Tuning a minibinder against a VOC domain protein

The target is a VOC domain-containing protein from Solirubrobacterales.

Target sequence: MTQTVFPCLTFSDAKASFDWLERALGAERLAVYEDEEGGVVHAELRIGNSTIMAGDERAGSRATPPGVSVVYVVVDDADAAYERARAAGAEVTEPVDQDYGSRDITVTDLDGNRWSLGTYRGAGEADG

Starting binder sequence: SRVLRVIFLDDPPDAAEVYELAQEIRRKGLTSPEDIARFAREFGNFDVTVYIEGDDIVIVVSSRRRRRQ

A model of the two together, with the target as the first chain:
């Protein structure tokens, strides 16, 4: 299934945030586009089976400002995700079972964005 | 699985063309700087320098300028 919706985020220090995303969430940089000063004007990272678009905070950007985003990521094993985030030194909540049948953690990134990692796969999974 | 890092120099080429180039490099699985530079020079109207830095393939790109006037 081809991805048609891409989250677009900005970060106060995109390169530092990409390193954090790799360590804490297992993200993979796919492509990073920079200006001469080393600022990230555009980047694409894989998280799970999906790609996000990202870059440094810039005037005129349509992406969300740093720190205001919440992103839900489906994981097979929330406890393993917890251990990865904790081992990376990330701010992470302990796994909890939610009423709607998800075991979740919340990981807070360097800008304060919240990454909710959980086992609930969403309504679209049943259709597919 | 090396990351493509593209650096736009002064007077950068059209970003859409560079995004297409990067997609083609990944699709073709090119990993050698020499192969990437050769491919890029035939792909579009821009100058490139390609090198490896750590695990990154770095592509420095600018518009071909002045030499075609």
């Amino acid at each position: 299934m081809t991805q048609t919706v891409f989250p677009c985020l900005t970060f106060s220090d995109a390169k530092a945030s990409f390193d954090w995303l790799e360590r804490a969430l297992g993200a993979e940089r796919l492509a990073v586009y920079e200006d001469e000063e080393g600022g990230v004007v555009h980047a694409e990272l894989r998280i799970g089976n999906s790609t996000i678009m990202a870059g440094d905070e810039r005037a005129g950007s349509r992406a969300t400002p740093p720190g205001v985003s919440v992103v839900y990521v489906v994981v097979d094993d929330a406890d393993a995700a917890y251990e990865r985030a904790r081992a990376a030194g990330a701010e992470v909540t302990e796994p909890v079972d939610q009423d709607y049948g998800s075991r979740d953690i919340t990981v807070t990134d360097l800008d304060g964005n919240r990454w909710s990692l959980g086992t609930y796969r969403g309504a679209g999974e049943a259709d597919g | 699985s090396r990351v493509l890092r593209v650096i736009f120099l002064d007077d950068p080429p059209d970003a859409a063309e560079v995004y297409e180039l990067a997609q083609e490099i990944r699709r073709k699985g090119l990993t050698s700087p020499e192969d990437i530079a050769r491919f890029a020079r035939e792909f579009g109207n821009f100058d490139v320098t390609v090198y490896i830095e750590g695990d990154d393939i770095v592509i420095v790109v600018s518009s071909r300028r002045r030499r075609r006037q």

Every structure and outcome here comes from a computational prediction, and none has been confirmed by experiment.

What happens when the starting binder, our first reference, receives V3I, F8H and L9F?

Prediction: The calculation strongly disfavors this design. In the reference, the binder's first strand pairs with a target strand, and its F8 rests against target Y33 and V41. Polar histidine may suit that patch poorly, but the mutant has no reliable placement to inspect.

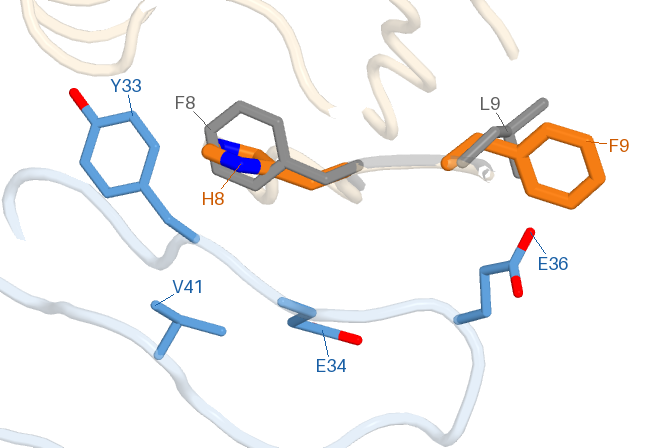
F8H and L9F near target Y33, E34, E36 and V41, with old side chains gray, new ones orange and target residues blue. In every panel, a dashed line is a polar contact in that particular model; some don't hold up in repeat predictions, and the text doesn't count them.

How about R5L, I7H and F8L, all on that first strand?

Prediction: These are predicted to be very harmful, and the binder's position becomes uncertain. Leucine cannot reproduce the salt bridge from R5 to target E34, and the side chains that lay against target E34, Y33 and V41 change too, so the cause is unresolved.

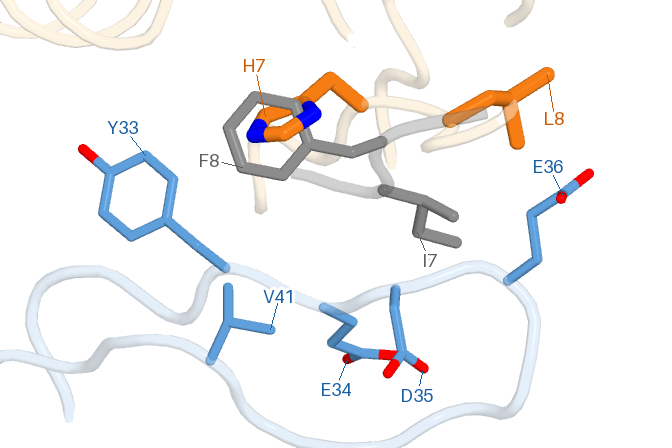
F8L and I7H overlaid on the reference pose, beside target Y33, E34, D35, E36 and V41.

What do L4F, R5Q and D56T do?

Prediction: The combination is heavily disfavored. Binder F4 gains contact with target A31 and a backbone hydrogen bond to L30. However, Q5 offers target E34 a hydrogen bond in place of a salt bridge, and T56 loses the bridge to target R29. Neutral side chains may complement these charges less well.

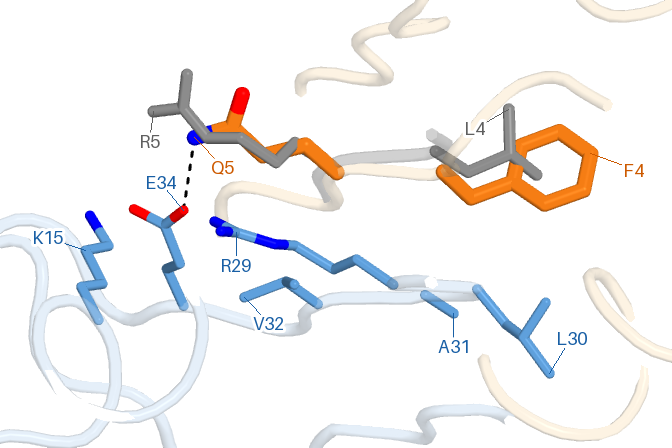
L4F and R5Q with target K15, R29, L30, A31, V32 and E34.

And D10F, A22K and D56E?

Prediction: The calculation strongly disfavors them and finds no dependable arrangement. Binder D10, in a loop, had a backbone hydrogen bond with target E36, while A22, in the first helix, touched target Y33. A long lysine might crowd that ring, though its effect is not isolated.

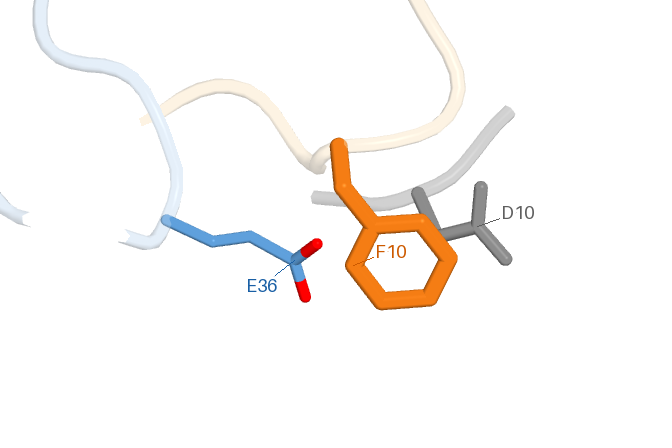
D10F overlaid on the reference pose, next to target E36.

How does the binder respond to L4Y, I7V and L9I?

Prediction: Considerable harm is predicted. The mutated positions keep their contacts with target V32, E34 and E36, yet the binder shifts. Its F8 leaves target V41, Y19 leaves target Y33 and R26 stops resting on target L30. New packing by binder V18 apparently does not compensate.

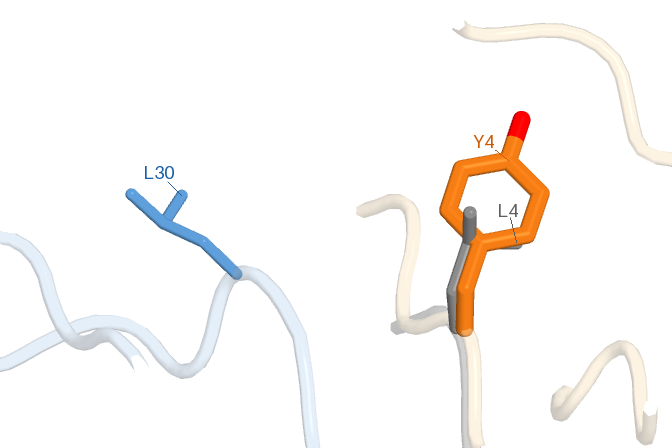
L4Y beside target L30.

What if V6M and L9I accompany Y19L?

Prediction: This design is strongly disfavored. Binder positions 6 and 9 retain their contacts, but L19 only grazes target Y33 and H42, where tyrosine had nestled. Binder R26 also loses its packing against target L30, suggesting that the helix sits less snugly.

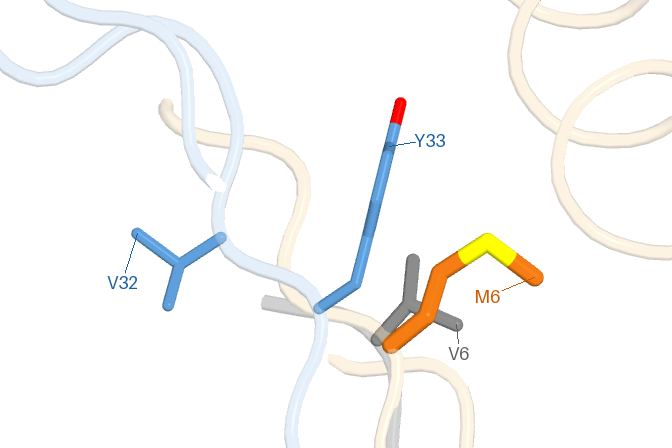
V6M with target V32 and Y33.

Where do V3T, F8M and A22G lead?

Prediction: The calculation favors this design, which becomes the reference. Binder T3 adds a hydrogen bond to the backbone of target R29. Flexible M8 still covers target Y33 and V41 and extends the backbone pairing to E36. G22 recedes from target Y33 while binder V18 makes contact, perhaps because the smaller side chains let the helix settle. Binder D56 loses its salt bridge to target R29, so that bridge appears dispensable.

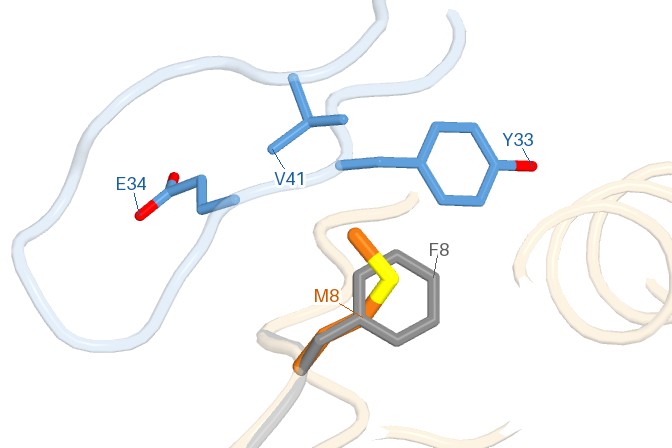
F8M with target Y33, E34 and V41.

From this new reference, what follows from V6L, Y19N and Q23E?

Prediction: They are predicted to be very harmful. Binder N19 trades packing against target Y33 and H42 for a backbone hydrogen bond, and M8 also loses contact with that tyrosine. Meanwhile, binder E23 brings a negative charge near target E44, a likely source of repulsion.

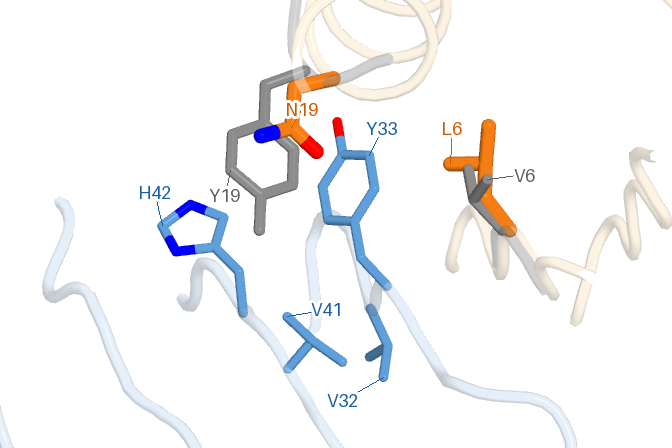
V6L and Y19N with target V32, Y33, V41 and H42.

What is the effect of P12K, R26L and D55N?

Prediction: They look harmless but bring no gain, so the reference stays. Binder loop positions 12 and 55 have no lasting contact with the target. L26 removes a positive charge near target R46 but only brushes L30 and A31, effects that may cancel or simply matter little.

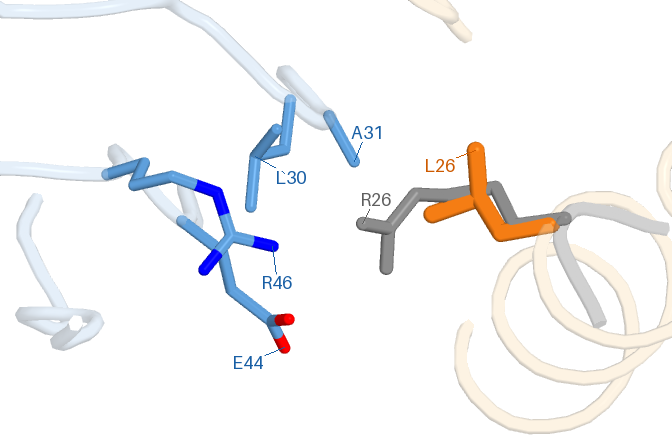
R26L with target L30, A31, E44 and R46.

How do M8Y, G22I and R26F fare?

Prediction: The calculation disfavors them. Binder Y8 still lies against target Y33 and V41, I22 reaches that same tyrosine, and F26 rests on target L30. The backbone bond from position 8 to target E36 disappears, however. Extra bulk around target Y33 may disturb the fit.

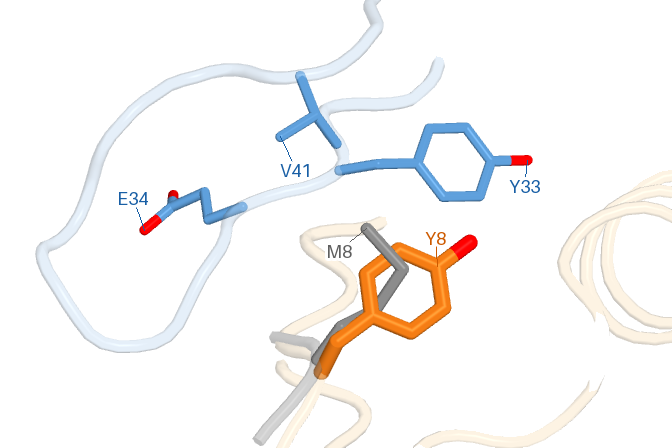
M8Y with target Y33, E34 and V41.

What about I7W, D10E and Y19L?

Prediction: This set is strongly disfavored. Binder W7 gains contacts along target E34, D35 and E36, E10 behaves like the aspartate it replaces, and L19 stays against target Y33 and H42. Binder L9 loses touch with target E36, but the contacts do not explain so large a decline.

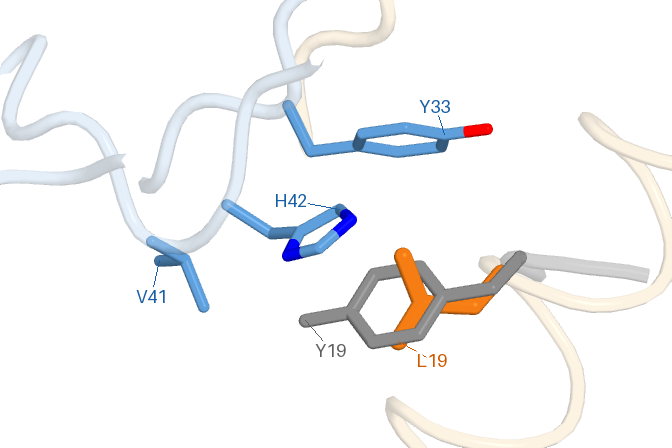
Y19L with target Y33, V41 and H42.

Suppose the mutations are R2L, M8F and D10A?

Prediction: Substantial harm is expected, and no trustworthy complex emerges. Phenylalanine at binder position 8 covered target Y33 and V41 in the starting design, so the ring can fit there. Its altered surroundings, or the loss of the charged side chains at 2 and 10, could be responsible.

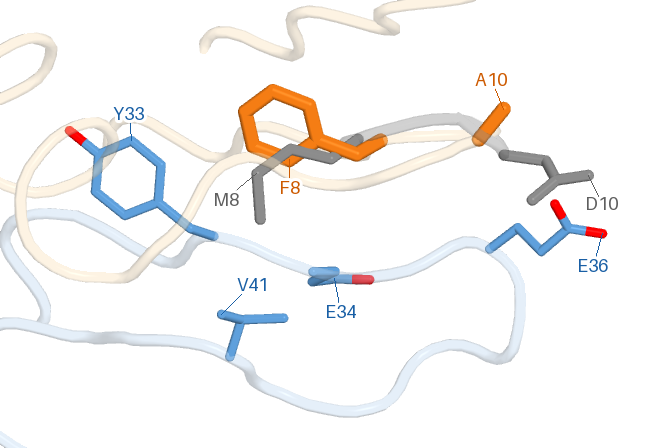
M8F and D10A with target Y33, E34, E36 and V41.

What comes of L4W, L9N and G22M?

Prediction: The design is disfavored by the calculation. Binder W4 preserves the strand contacts, while N9 loosens its contact with target E36. M22 now meets target Y33 and M8 no longer does, hinting that the two methionines compete for space.

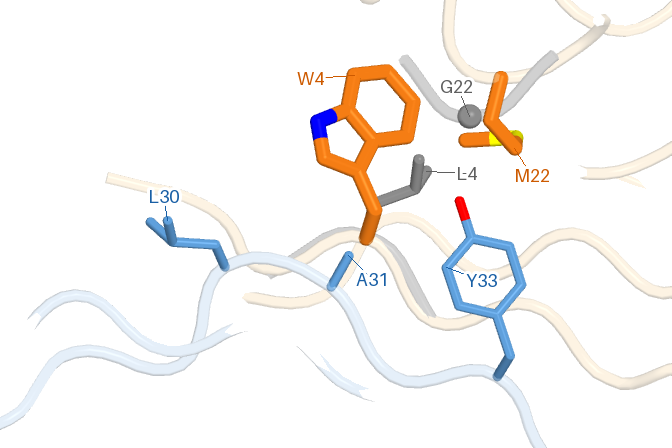
L4W and G22M with target L30, A31 and Y33.

How does M8F do alongside L9P and Y19F?

Prediction: The calculation heavily disfavors the trio and cannot place the binder with confidence. Proline restricts the backbone just where the binder's strand ends beside target E36, and F19 lacks tyrosine's hydroxyl. Either could matter, as could the return of F8.

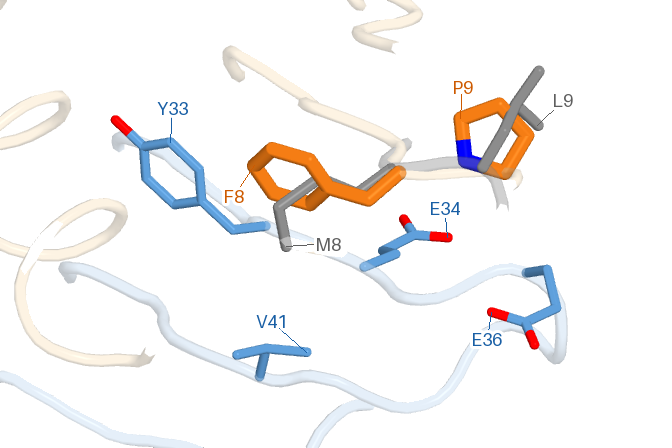
M8F and L9P with target Y33, E34, E36 and V41.

What changes with L4I, I7L and Q23R?

Prediction: These mutations are predicted to be harmful. Binder I4 keeps its backbone bonds but loses contact with target A31, possibly because isoleucine branches closer to the backbone than leucine. L7 gains packing against target E34, and position 23 still only skims target Y33.

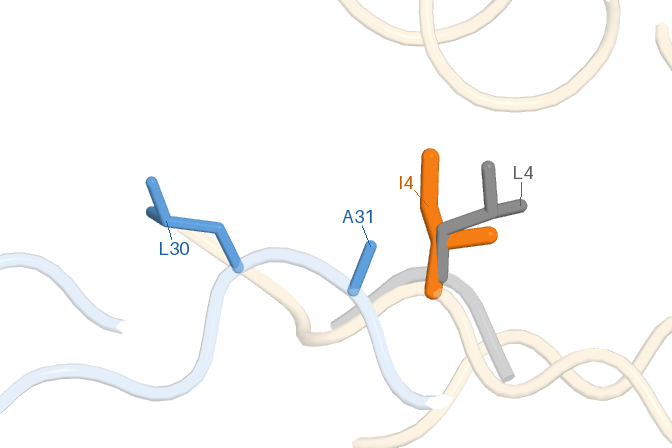
L4I with target L30 and A31.

And if the binder carries R2E, M8E and D10N?

Prediction: It is strongly disfavored. Binder E8 maintains the backbone pairing but gives up side-chain contact with target Y33 and V41, a largely nonpolar patch that probably suits a charge poorly. An added hydrogen bond from N10 to target E36 does not rescue the design.

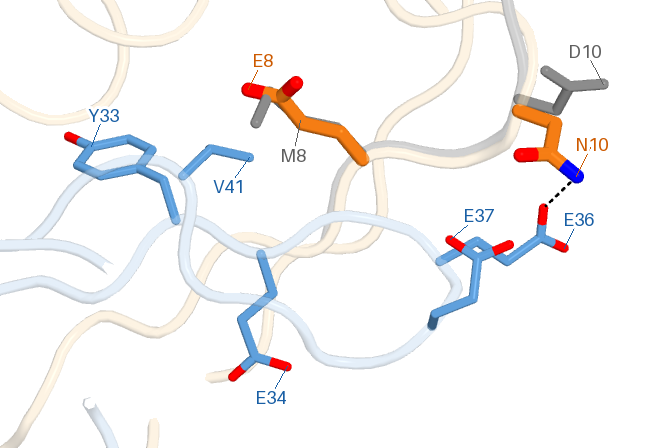
M8E and D10N with target Y33, E34, E36, E37 and V41.

What do L9M, R26L and K28R bring?

Prediction: The calculation is essentially indifferent, and the reference is kept. Binder M9 and L26 lie against target E36 and L30 as their predecessors did, while position 28 makes no stable contact. Preserving that packing may be enough here.

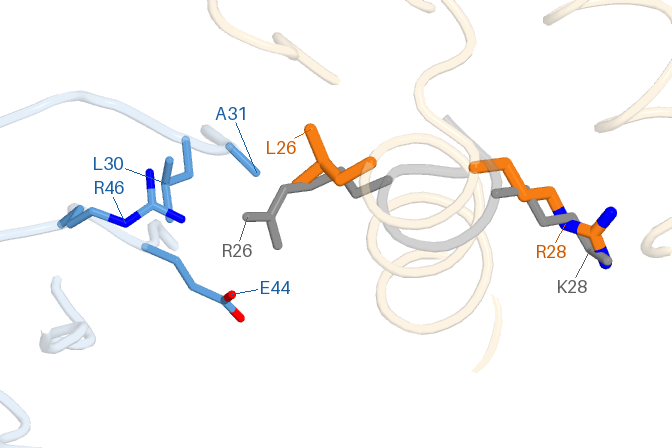
R26L and K28R with target L30, A31, E44 and R46.

How do L9K, S32D and D56E compare?

Prediction: Together they are predicted to be helpful, and this becomes the reference. Binder K9 keeps the contact with target E36, and its positive charge plausibly suits that acidic loop, although no salt bridge appears. Binder D32 and E56 form no persistent target contacts, so the source of the gain is uncertain.

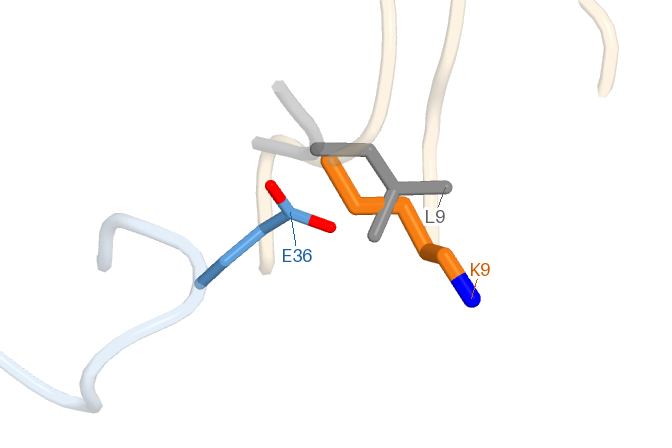
L9K beside target E36.

What happens on adding M8R, V18I and Y19V?

Prediction: The calculation strongly disfavors them. Binder I18 and V19 retain their helix contacts, but R8 leaves target Y33 and V41 for D35 and comes near target R58. Lost nonpolar packing and repulsion between the arginines are plausible causes.

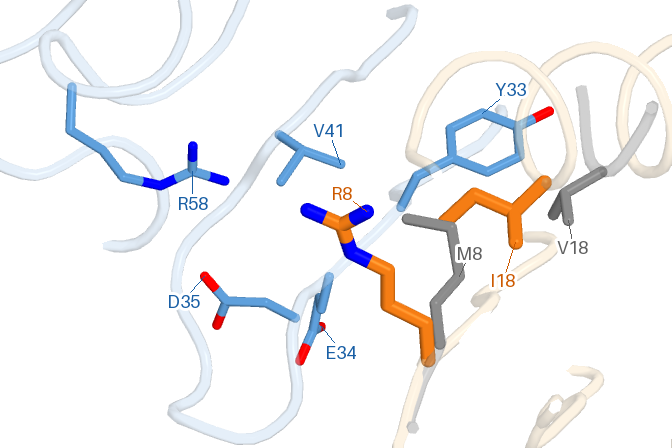
M8R and V18I with target Y33, E34, D35, V41 and R58.

The best design overall carries V3T, F8M, L9K, A22G, S32D and D56E. It is strongly favored over the start, and its interface is predicted with confidence.

Final binder sequence: SRTLRVIMKDDPPDAAEVYELGQEIRRKGLTDPEDIARFAREFGNFDVTVYIEGDEIVIVVSSRRRRRQ

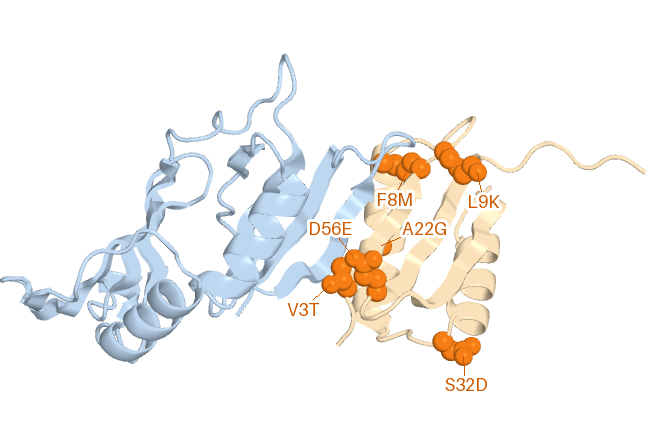
The final complex, with the target pale blue, the binder pale orange and side chains that differ from the start shown as orange spheres.

What does this target want from a binder? The predictions favor a strand whose positions 4, 6 and 8 pair with the backbone of target L30, V32 and E34. Along it, they prefer a threonine at 3 that hydrogen bonds to target R29, leucine at 4 against target A31, arginine at 5 to bridge to target E34, and compact valine at 6. In the following loop, K9 and D10 meet target E36.

The main packing site is target Y33, with V41 and H42. The favored arrangement surrounds it with binder V6, a flexible, nonpolar M8, and V18 and Y19 from the helix, while position 22 stays small. The calculations argue against a charge at 8 or bulk at 22, and every design that replaced binder L4, R5, V6, I7, D10 or Y19 was disfavored, whereas position 26 tolerated leucine. Because mutations always came in groups, these preferences for single positions remain inferences.